# Designing a nanobody against ribosomal protein eS24

The target was eS24, a protein of the small ribosomal subunit, from Methanothermobacter.

Target sequence: MEIKITDEKENPLLSRTEIKFECLYHGEPTPKILEVKKKLVAMLNSDKDLLVVDALKPYFGEGKAKGYAKLYQDKKALEEIEQKHVIEKNLEEKMETEGEE

The site spanned several β-strands, a loop containing Leu13 and Leu14, and a partly helical stretch from Glu80 to His85. The binder was a nanobody of 114 residues, with three variable loops, CDR1 to CDR3. Numbering runs sequentially along each chain, without an antibody scheme.

Starting sequence: QVQLVETGGGLVQPGGSLRLSCTASGFIVSTYAMTWYRQAPGKQRELVAVILPKGSTPNYTDSVRGRFTISRDNTKNMVYLQMNSLKPEDTAVYYCNVDDRYSWGQGTQVTVSS

Computed backbone of the complex, before any changes:
Amino acid sequence: MEIKITDEKENPLLSRTEIKFECLYHGEPTPKILEVKKKLVAMLNSDKDLLVVDALKPYFGEGKAKGYAKLYQDKKALEEIEQKHVIEKNLEEKMETEGEE
Amino acid sequence: QVQLVETGGGLVQPGGSLRLSCTASGFIVSTYAMTWYRQAPGKQRELVAVILPKGSTPNYTDSVRGRFTISRDNTKNMVYLQMNSLKPEDTAVYYCNVDDRYSWGQGTQVTVSS
């Protein structure tokens, strides 16, 4: 897949850079959040622990999706500001160690 | 479905005060970073103030620091923006927003007389 960053805006009040992008995956299934995150981290030369992919919205029938990501200045900012469900879907490899509870 | 409704705008003289309210539904404001933005005619929407989910100090853009105060009432699920010492350059439509970028309200017009 290919990622094209369409907008990059600093938000100094939230200690982050807000990133809009398009994800191109012609002829393939819609990429998963973690696949998109890995590519964005590499493209931005950033820290995987500071970047979250918030949303990925596929275009109907076009093999592309509109995306939104946030790159935080530090881990404290990310943990204080970002939503738990966004953090969780951005965790690499969620290890299941034991039964349901 | 997150919904945000801004109220409290109006026409005010320079040096005056207004208190904006943001009524939120579909989420609990205390668990999100809540932000006020404003957009003057012909300009991009700009940040004004942010209040974080935990009890850290609110932050403000430089042009409003010391004049505006953001606050939250968790029992009413509301966010406020107290605007004092208003200037003509504060004229804009004011929006509250939640950290979910897809939930913009209608905004409330603030006009400071020229």
């Amino acid at each position: 897949m290919e990622i094209k960053i369409t907008d990059e805006k600093e938000n100094p009040l939230l200690s982050r850079t807000e990133i809009k992008f398009e994800c191109l995956y012609h002829g393939e299934p819609t990429p998963k959040i973690l696949e998109v995150k890995k590519k964005l981290v590499a493209m931005l030369n950033s820290d995987k622990d500071l970047l979250v992919v918030d949303a990925l919205k596929p275009y109907f029938g076009e093999g592309k999706a509109k995306g939104y990501a946030k790159l935080y200045q530090d881990k404290k900012a990310l943990e204080e500001i970002e939503q738990k469900h966004v953090i969780e879907k951005n965790l690499e490899e969620k290890m299941e160690t034991e039964g349901e509870e | 479905q997150v919904q945000l409704v801004e109220t409290g705008g109006g026409l005010v003289q320079p040096g005056g005060s207004l208190r904006l309210s943001c009524t939120a539904s579909g989420f609990i404001v205390s668990t999100y970073a809540m932000t006020w933005y404003r957009q003057a005619p012909g300009k991009q929407r700009e940040l004004v103030a942010v209040i974080l989910p935990k009890g850290s100090t609110p932050n403000y853009t430089d042009s409003v620091r010391g004049r505006f105060t953001i606050s939250r009432d968790n029992t009413k699920n509301m966010v406020y923006l107290q605007m004092n010492s208003l200037k003509p350059e504060d004229t804009a439509v004011y929006y509250c927003n939640v950290d979910d970028r897809y939930s913009w309200g209608q905004g409330t017009q603030v006009t400071v007389s020229s």

All structures and binding effects here were computed, not measured, and may be mistaken. Each round mutated the current lead, the best design so far, and was compared with it. Mutations always refer to the binder, and were kept only when they produced a new lead.

## Round 1: N59Y

N59Y, in CDR2, was predicted to weaken binding and was dropped. It exchanged a small amide for a large aromatic ring. Neither the starting design nor the variant had a reliable placement on the target, so contacts could not explain the difference.

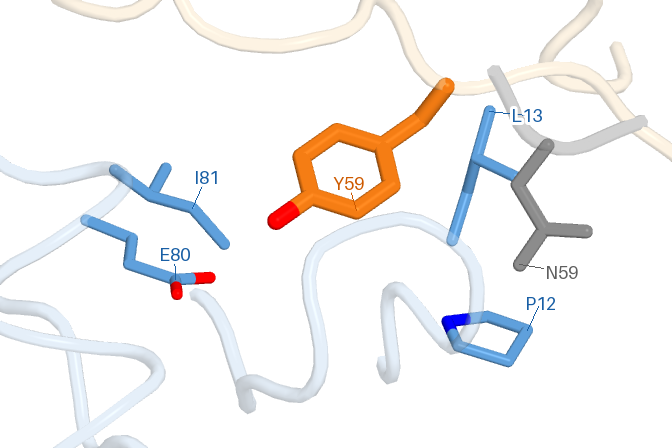
N59Y near target Pro12, Leu13, Glu80 and Ile81, with the old side chain gray, the new one orange and target residues blue. In every panel, a dashed line is a polar contact in that particular model; only those that persist from model to model count as bonds in the text.

## Round 2: T31H and L52F

Combining T31H in CDR1 with L52F in CDR2 also weakened predicted binding. Both introduced rings, but the binder still found no dependable position, leaving the cause unclear. The starting design remained the lead.

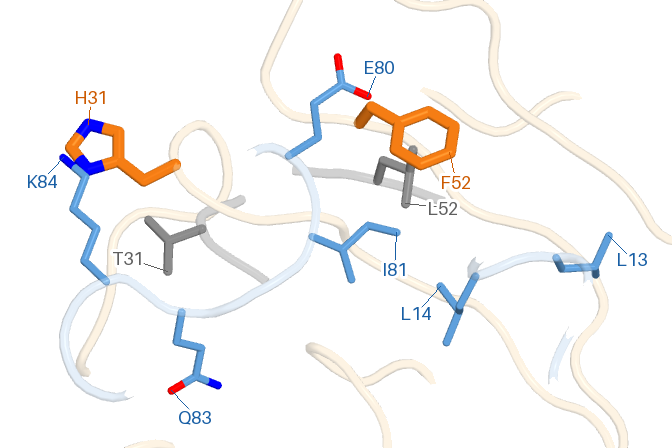
T31H and L52F with target Leu13, Leu14, Ile81 and Gln83.

## Round 3: Y32H and Y102T

Y32H in CDR1 and Y102T in CDR3 were predicted to weaken binding and were discarded. Two tyrosines became smaller polar residues, again with no trustworthy interface to interpret.

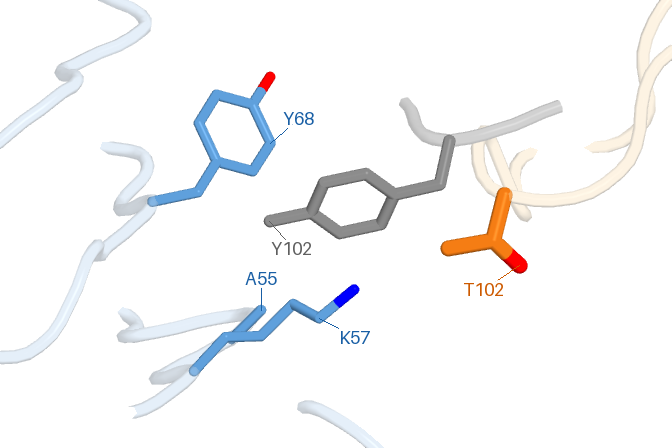
Y102T with target Ala55, Lys57 and Tyr68.

## Round 4: Y32R and Y102W

Y32R with Y102W was predicted to strengthen binding, and became the current lead. A well-defined complex now appeared. Binder Arg32 lay against target Gln83 and hydrogen-bonded to it, while binder Trp102 rested on target Lys20, Lys66, Gly67 and Tyr68.

A broad indole ring plausibly suited this patch, since lysines offer long hydrocarbon stems beneath their charged tips. The round could not separate the two mutations' contributions.

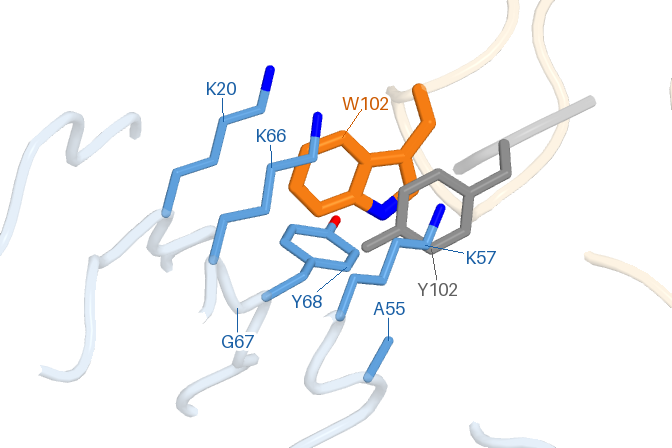
Y102W with target Lys20, Lys66, Gly67 and Tyr68.

## Round 5: L52F and D99E

Predicted binding weakened with L52F and the CDR3 mutation D99E, and neither was kept. In the lead, binder Leu52 touched target Ile81, and binder Asp99 formed salt bridges with target Arg16 and Lys70, despite nearby Glu18 and Glu82. The variant could no longer be placed reliably. Glutamate preserved the charge, so its extra length or the bulk of phenylalanine may have been responsible.

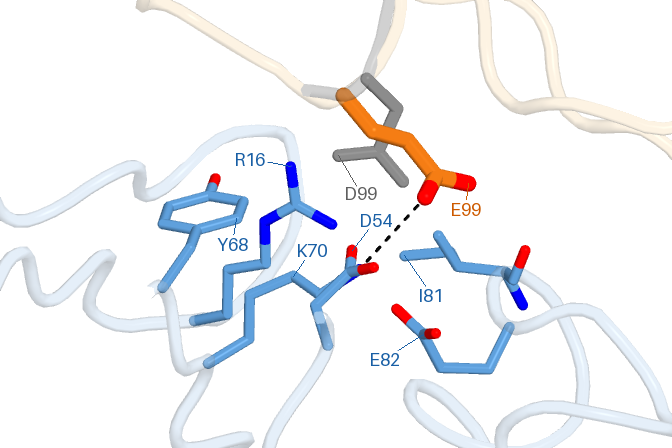
D99E with target Arg16, Lys70 and Glu82.

## Round 6: L52F and D99Y

L52F with D99Y was predicted to weaken binding greatly, so the lead stood. The binding mode again became uncertain. With L52F common to both rounds, the larger loss suggested that tyrosine suited position 99 less than glutamate, probably because it offered no negative charge to target Arg16 and Lys70.

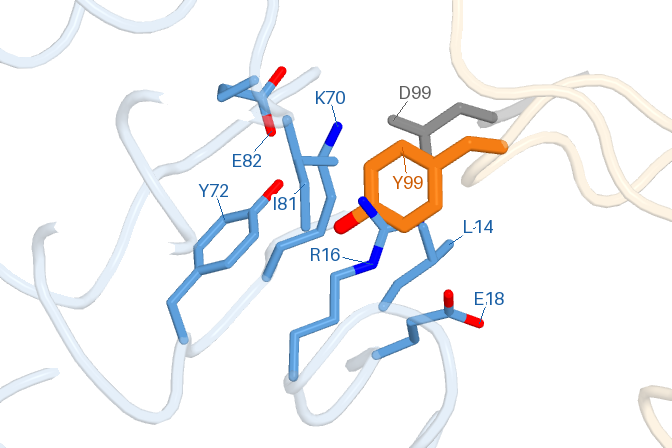
D99Y, laid onto the earlier design's pose, with target Arg16, Glu18 and Lys70.

## Round 7: T35E and L52V

T35E in CDR1 with L52V left predicted binding essentially unchanged and was not adopted. Binder Thr35 had only grazed target Leu14. Glu35 packed against it and hydrogen-bonded to target Asn11, but approached the like charge of target Glu18. Binder Val52 retained contact with target Ile81, joined by binder Pro53, while framework Leu47 lost target Asn11. Gains and costs may have cancelled.

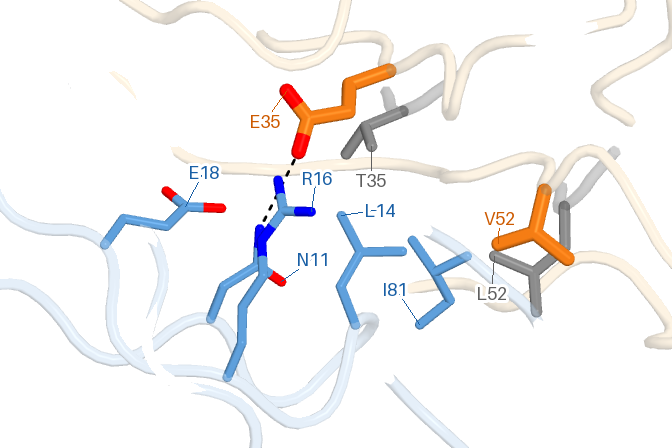
T35E and L52V with target Asn11, Leu14, Glu18 and Ile81.

## Round 8: T31R and S56D

Stronger binding was predicted for T31R with the CDR2 mutation S56D, making this the current lead. Binder Thr31 had brushed target Gln83, but Arg31 made no lasting contact, and neither did serine or aspartate at 56. Elsewhere, binder Trp102 gained contact with target Lys57. The mutated residues' own contacts did not explain the improvement.

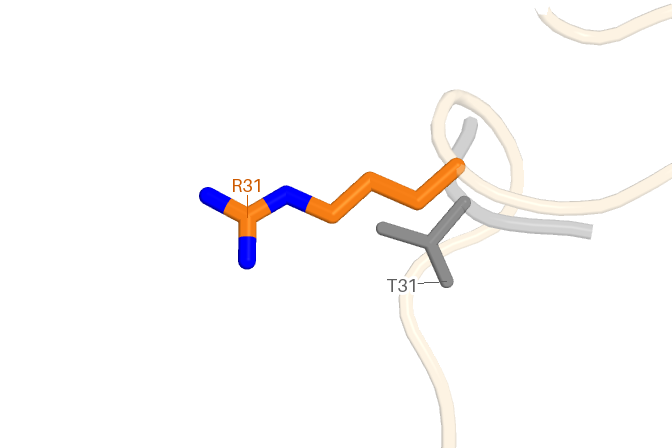
T31R, with no target residue close enough to be drawn.

## Round 9: D99R and R101K

D99R and R101K, both in CDR3, sharply weakened predicted binding and were dropped. Binder Arg101 had lain against target Glu18, Lys20 and Tyr68, forming a salt bridge with Glu18. The variant had no credible docking position. Lysine preserved the charge at 101, so the likelier cause was the reversal at 99, which put a positive charge where target Arg16 and Lys70 had met a negative one.

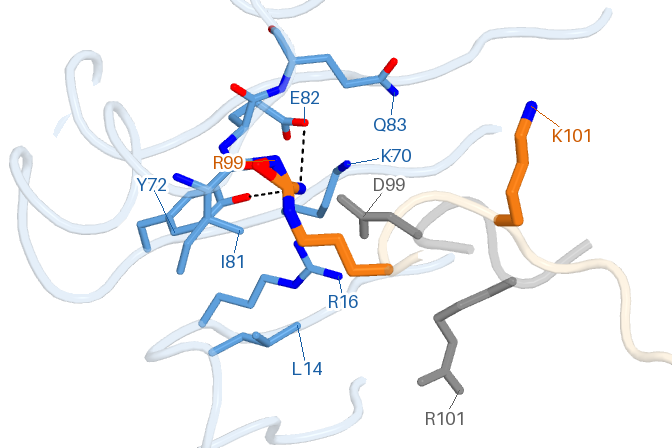
D99R and R101K with target Arg16, Lys70 and Glu82.

## Round 10: R32F and N59G

R32F with N59G was predicted to weaken binding and was set aside. Binder Phe32 packed against target Gln83 and His85, but could not make arginine's hydrogen bond to Gln83. Binder Gly59 scarcely reached target Leu13, on which asparagine had rested, and binder Leu47 lost target Asn11. The added aromatic contact apparently did not offset these losses.

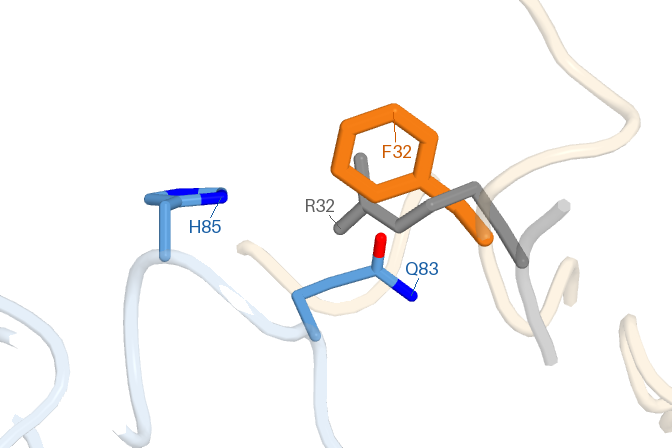
R32F with target Gln83 and His85.

## Round 11: V50L and D99E

A large weakening of binding was predicted for V50L in CDR2 with D99E, and the lead was retained. Binder Val50 had sat against target Leu13 and Leu14, but the variant gave no dependable complex. Both mutations preserved chemical character while lengthening a side chain, suggesting that fit mattered at one or both positions.

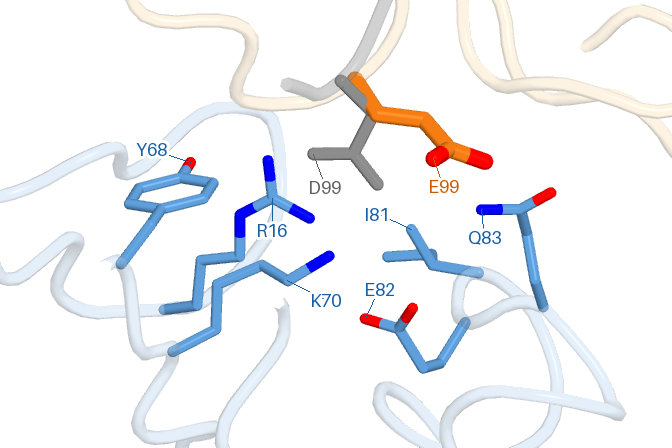
D99E, laid onto the earlier design's pose, with target Arg16, Tyr68 and Lys70.

## Round 12: R32K and D99Y

R32K with D99Y was predicted to weaken binding severely and was discarded. The binder's placement became uncertain. Lysine kept the charge at 32, though not necessarily the hydrogen bond to target Gln83, while tyrosine removed the partner for target Arg16 and Lys70.

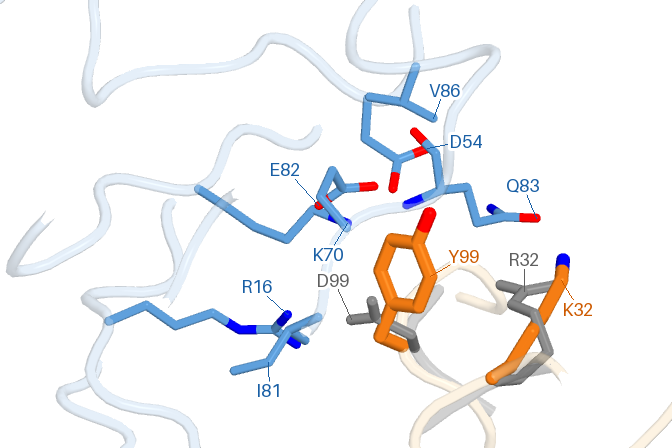
R32K and D99Y, laid onto the earlier design's pose, with target Arg16, Lys70 and Gln83.

## Round 13: R32N and D99Y

Pairing R32N with D99Y also greatly weakened predicted binding, leaving the lead unchanged. No reliable interface remained, and asparagine may have been too short to replace arginine against target Gln83. Still, D99Y had now accompanied large losses with different partners, making it the likelier cause.

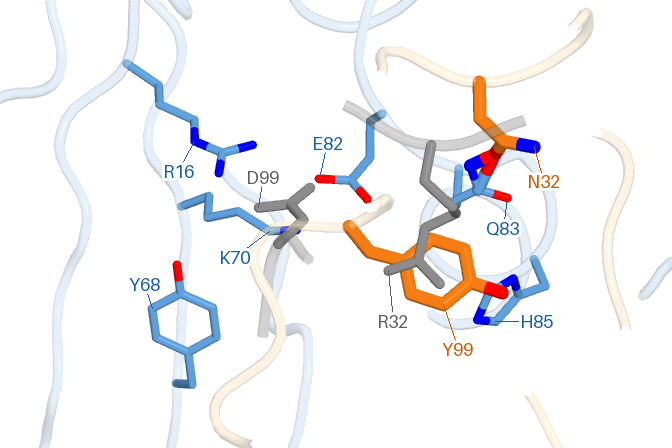
R32N and D99Y with target Arg16, Lys70 and Gln83.

## Round 14: D100G

D100G alone, in CDR3, was predicted to strengthen binding and gave a new lead. Binder Asp100 had only skimmed target Tyr68, whereas Gly100 made a backbone hydrogen bond to target Lys20. Binder Asp99 gained backbone hydrogen bonds to target Arg16 and Tyr68 and was no longer close to target Glu18. Binder Arg101 gained a salt bridge with target Asp54.

Glycine permits backbone angles that other residues disfavor, and removing the side chain probably let the loop settle against the target's strands.

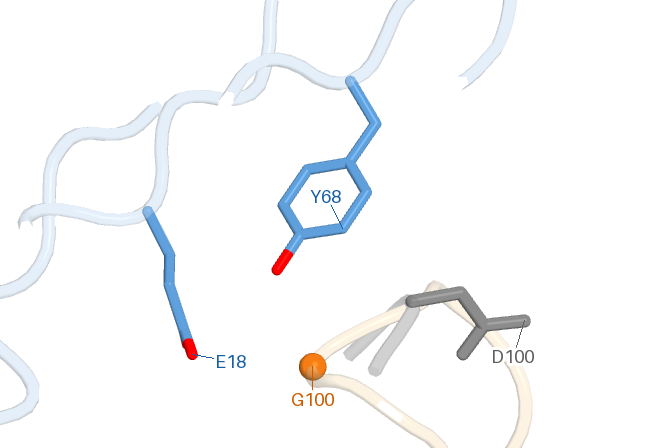
D100G, with the old binder laid onto the new pose, beside target Glu18 and Tyr68.

## Round 15: L52V and D99N

Predicted binding became much weaker with L52V and D99N, so neither was carried forward. The complex was again poorly defined. Valine at 52 had been tolerated in round 7, which cast suspicion on position 99. Asparagine resembles aspartate in size but is neutral, suggesting that shape could not substitute for the salt bridges to target Arg16 and Lys70.

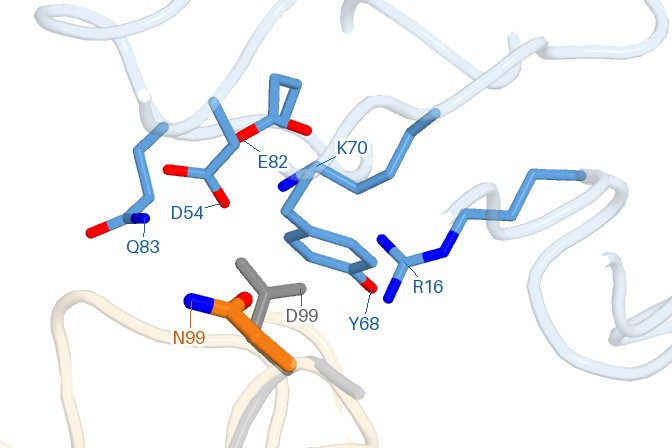
D99N with target Arg16, Tyr68 and Lys70.

## Round 16: L52D and T57R

L52D and T57R, both in CDR2, were predicted to strengthen binding greatly and became the current lead. Binder Thr57 had made no stable contact, but Arg57 lay along target Glu80 and formed a salt bridge with it. Binder Asp52 kept little of leucine's contact with target Ile81, and binder Arg32 came near the like charge of target Lys70.

The new salt bridge was the most evident explanation, although neither mutation was tested alone. Close packing from position 52 appeared dispensable.

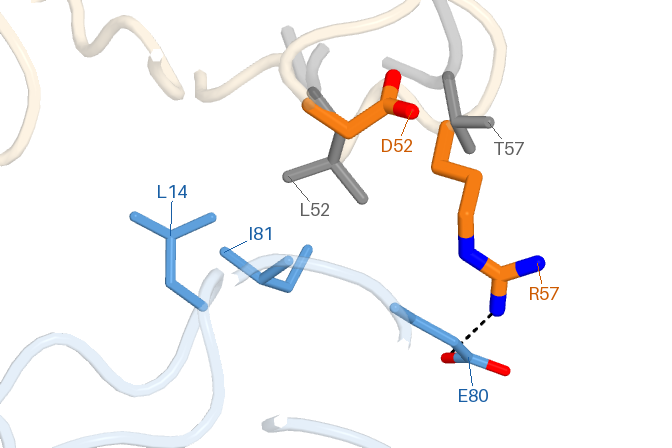
L52D and T57R with target Leu14, Glu80 and Ile81.

## Round 17: W102Y

Restoring tyrosine with W102Y was predicted to weaken binding, so tryptophan stayed. Binder Trp102 had covered target Lys20, Ala55, Lys57, Lys66, Gly67 and Tyr68. Tyrosine packed only against Lys20 and Lys66, though it hydrogen-bonded to the Gly67 backbone. Binder Gly100 also lost its bond to target Lys20. This single mutation suggested that broad coverage was worth more here than the new polar contact.

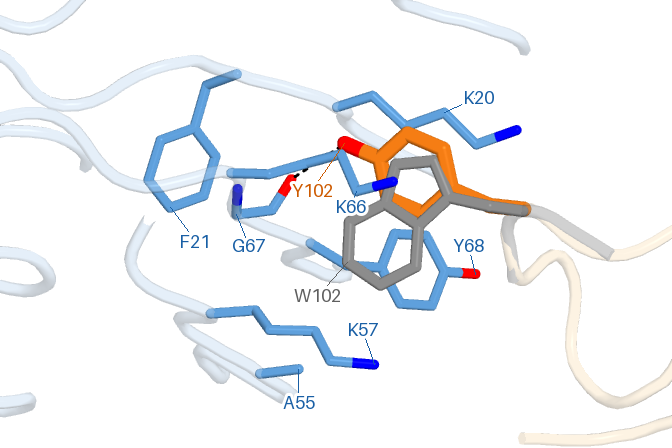
W102Y with target Lys20, Ala55, Lys57, Lys66, Gly67 and Tyr68.

## Round 18: V50I and N59Y

V50I with N59Y weakened predicted binding substantially and was not kept. Binder Ile50 still touched target Leu13 but lost Leu14. Binder Tyr59 also touched target Leu13, but lacked asparagine's hydrogen bond to its backbone, and binder Leu47 lost target Asn11 and Pro12. The larger side chains may have pushed this face of the nanobody away from the target loop.

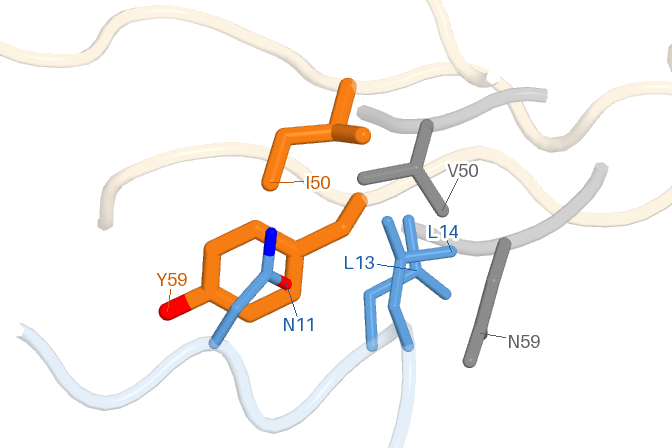
V50I and N59Y with target Asn11, Leu13 and Leu14.

## The final design and what the target wants

The best design came from round 16 and carried T31R, Y32R, L52D, S56D, T57R, D100G and Y102W. It was predicted to bind far more strongly than the start, with a confidently modelled interface.

Final sequence: QVQLVETGGGLVQPGGSLRLSCTASGFIVSRRAMTWYRQAPGKQRELVAVIDPKGDRPNYTDSVRGRFTISRDNTKNMVYLQMNSLKPEDTAVYYCNVDGRWSWGQGTQVTVSS

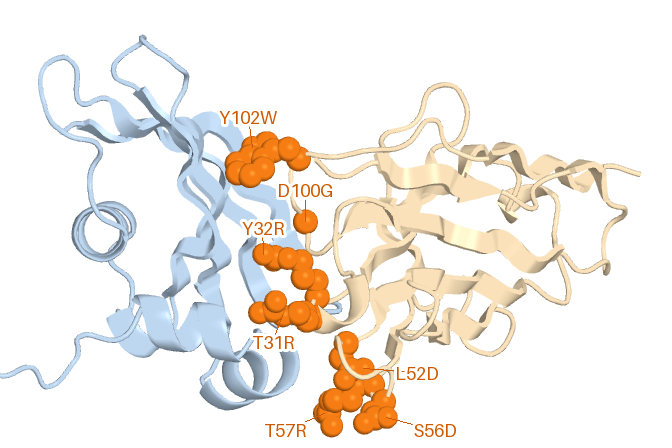
The final complex, with the target pale blue, the binder pale orange and side chains that differ from the start as orange spheres.

In CDR3, the predictions favored a short acid at 99 to pair with target Arg16 and Lys70, glycine at 100 for backbone hydrogen bonding, and the broad ring of tryptophan at 102 over the patch around target Lys20 and Tyr68.

They also favored long, positive side chains facing target acids. In the final model, binder Arg57 paired with target Glu80, and binder Arg32 and Arg101 both paired with target Asp54. The target loop from Asn11 to Leu14 was met by the binder's hydrophobic Ala33, Leu47 and Val50, with binder Asn59 supplying a hydrogen bond.

The predictions argued against a smaller residue at 102, extra bulk at 50, and tyrosine or glycine at 59, although the changes at 50 and 59 were mostly tested in pairs. The most consistent warning concerned binder Asp99: every variant that replaced it, always alongside another mutation, lost its defined placement and was predicted to bind more weakly.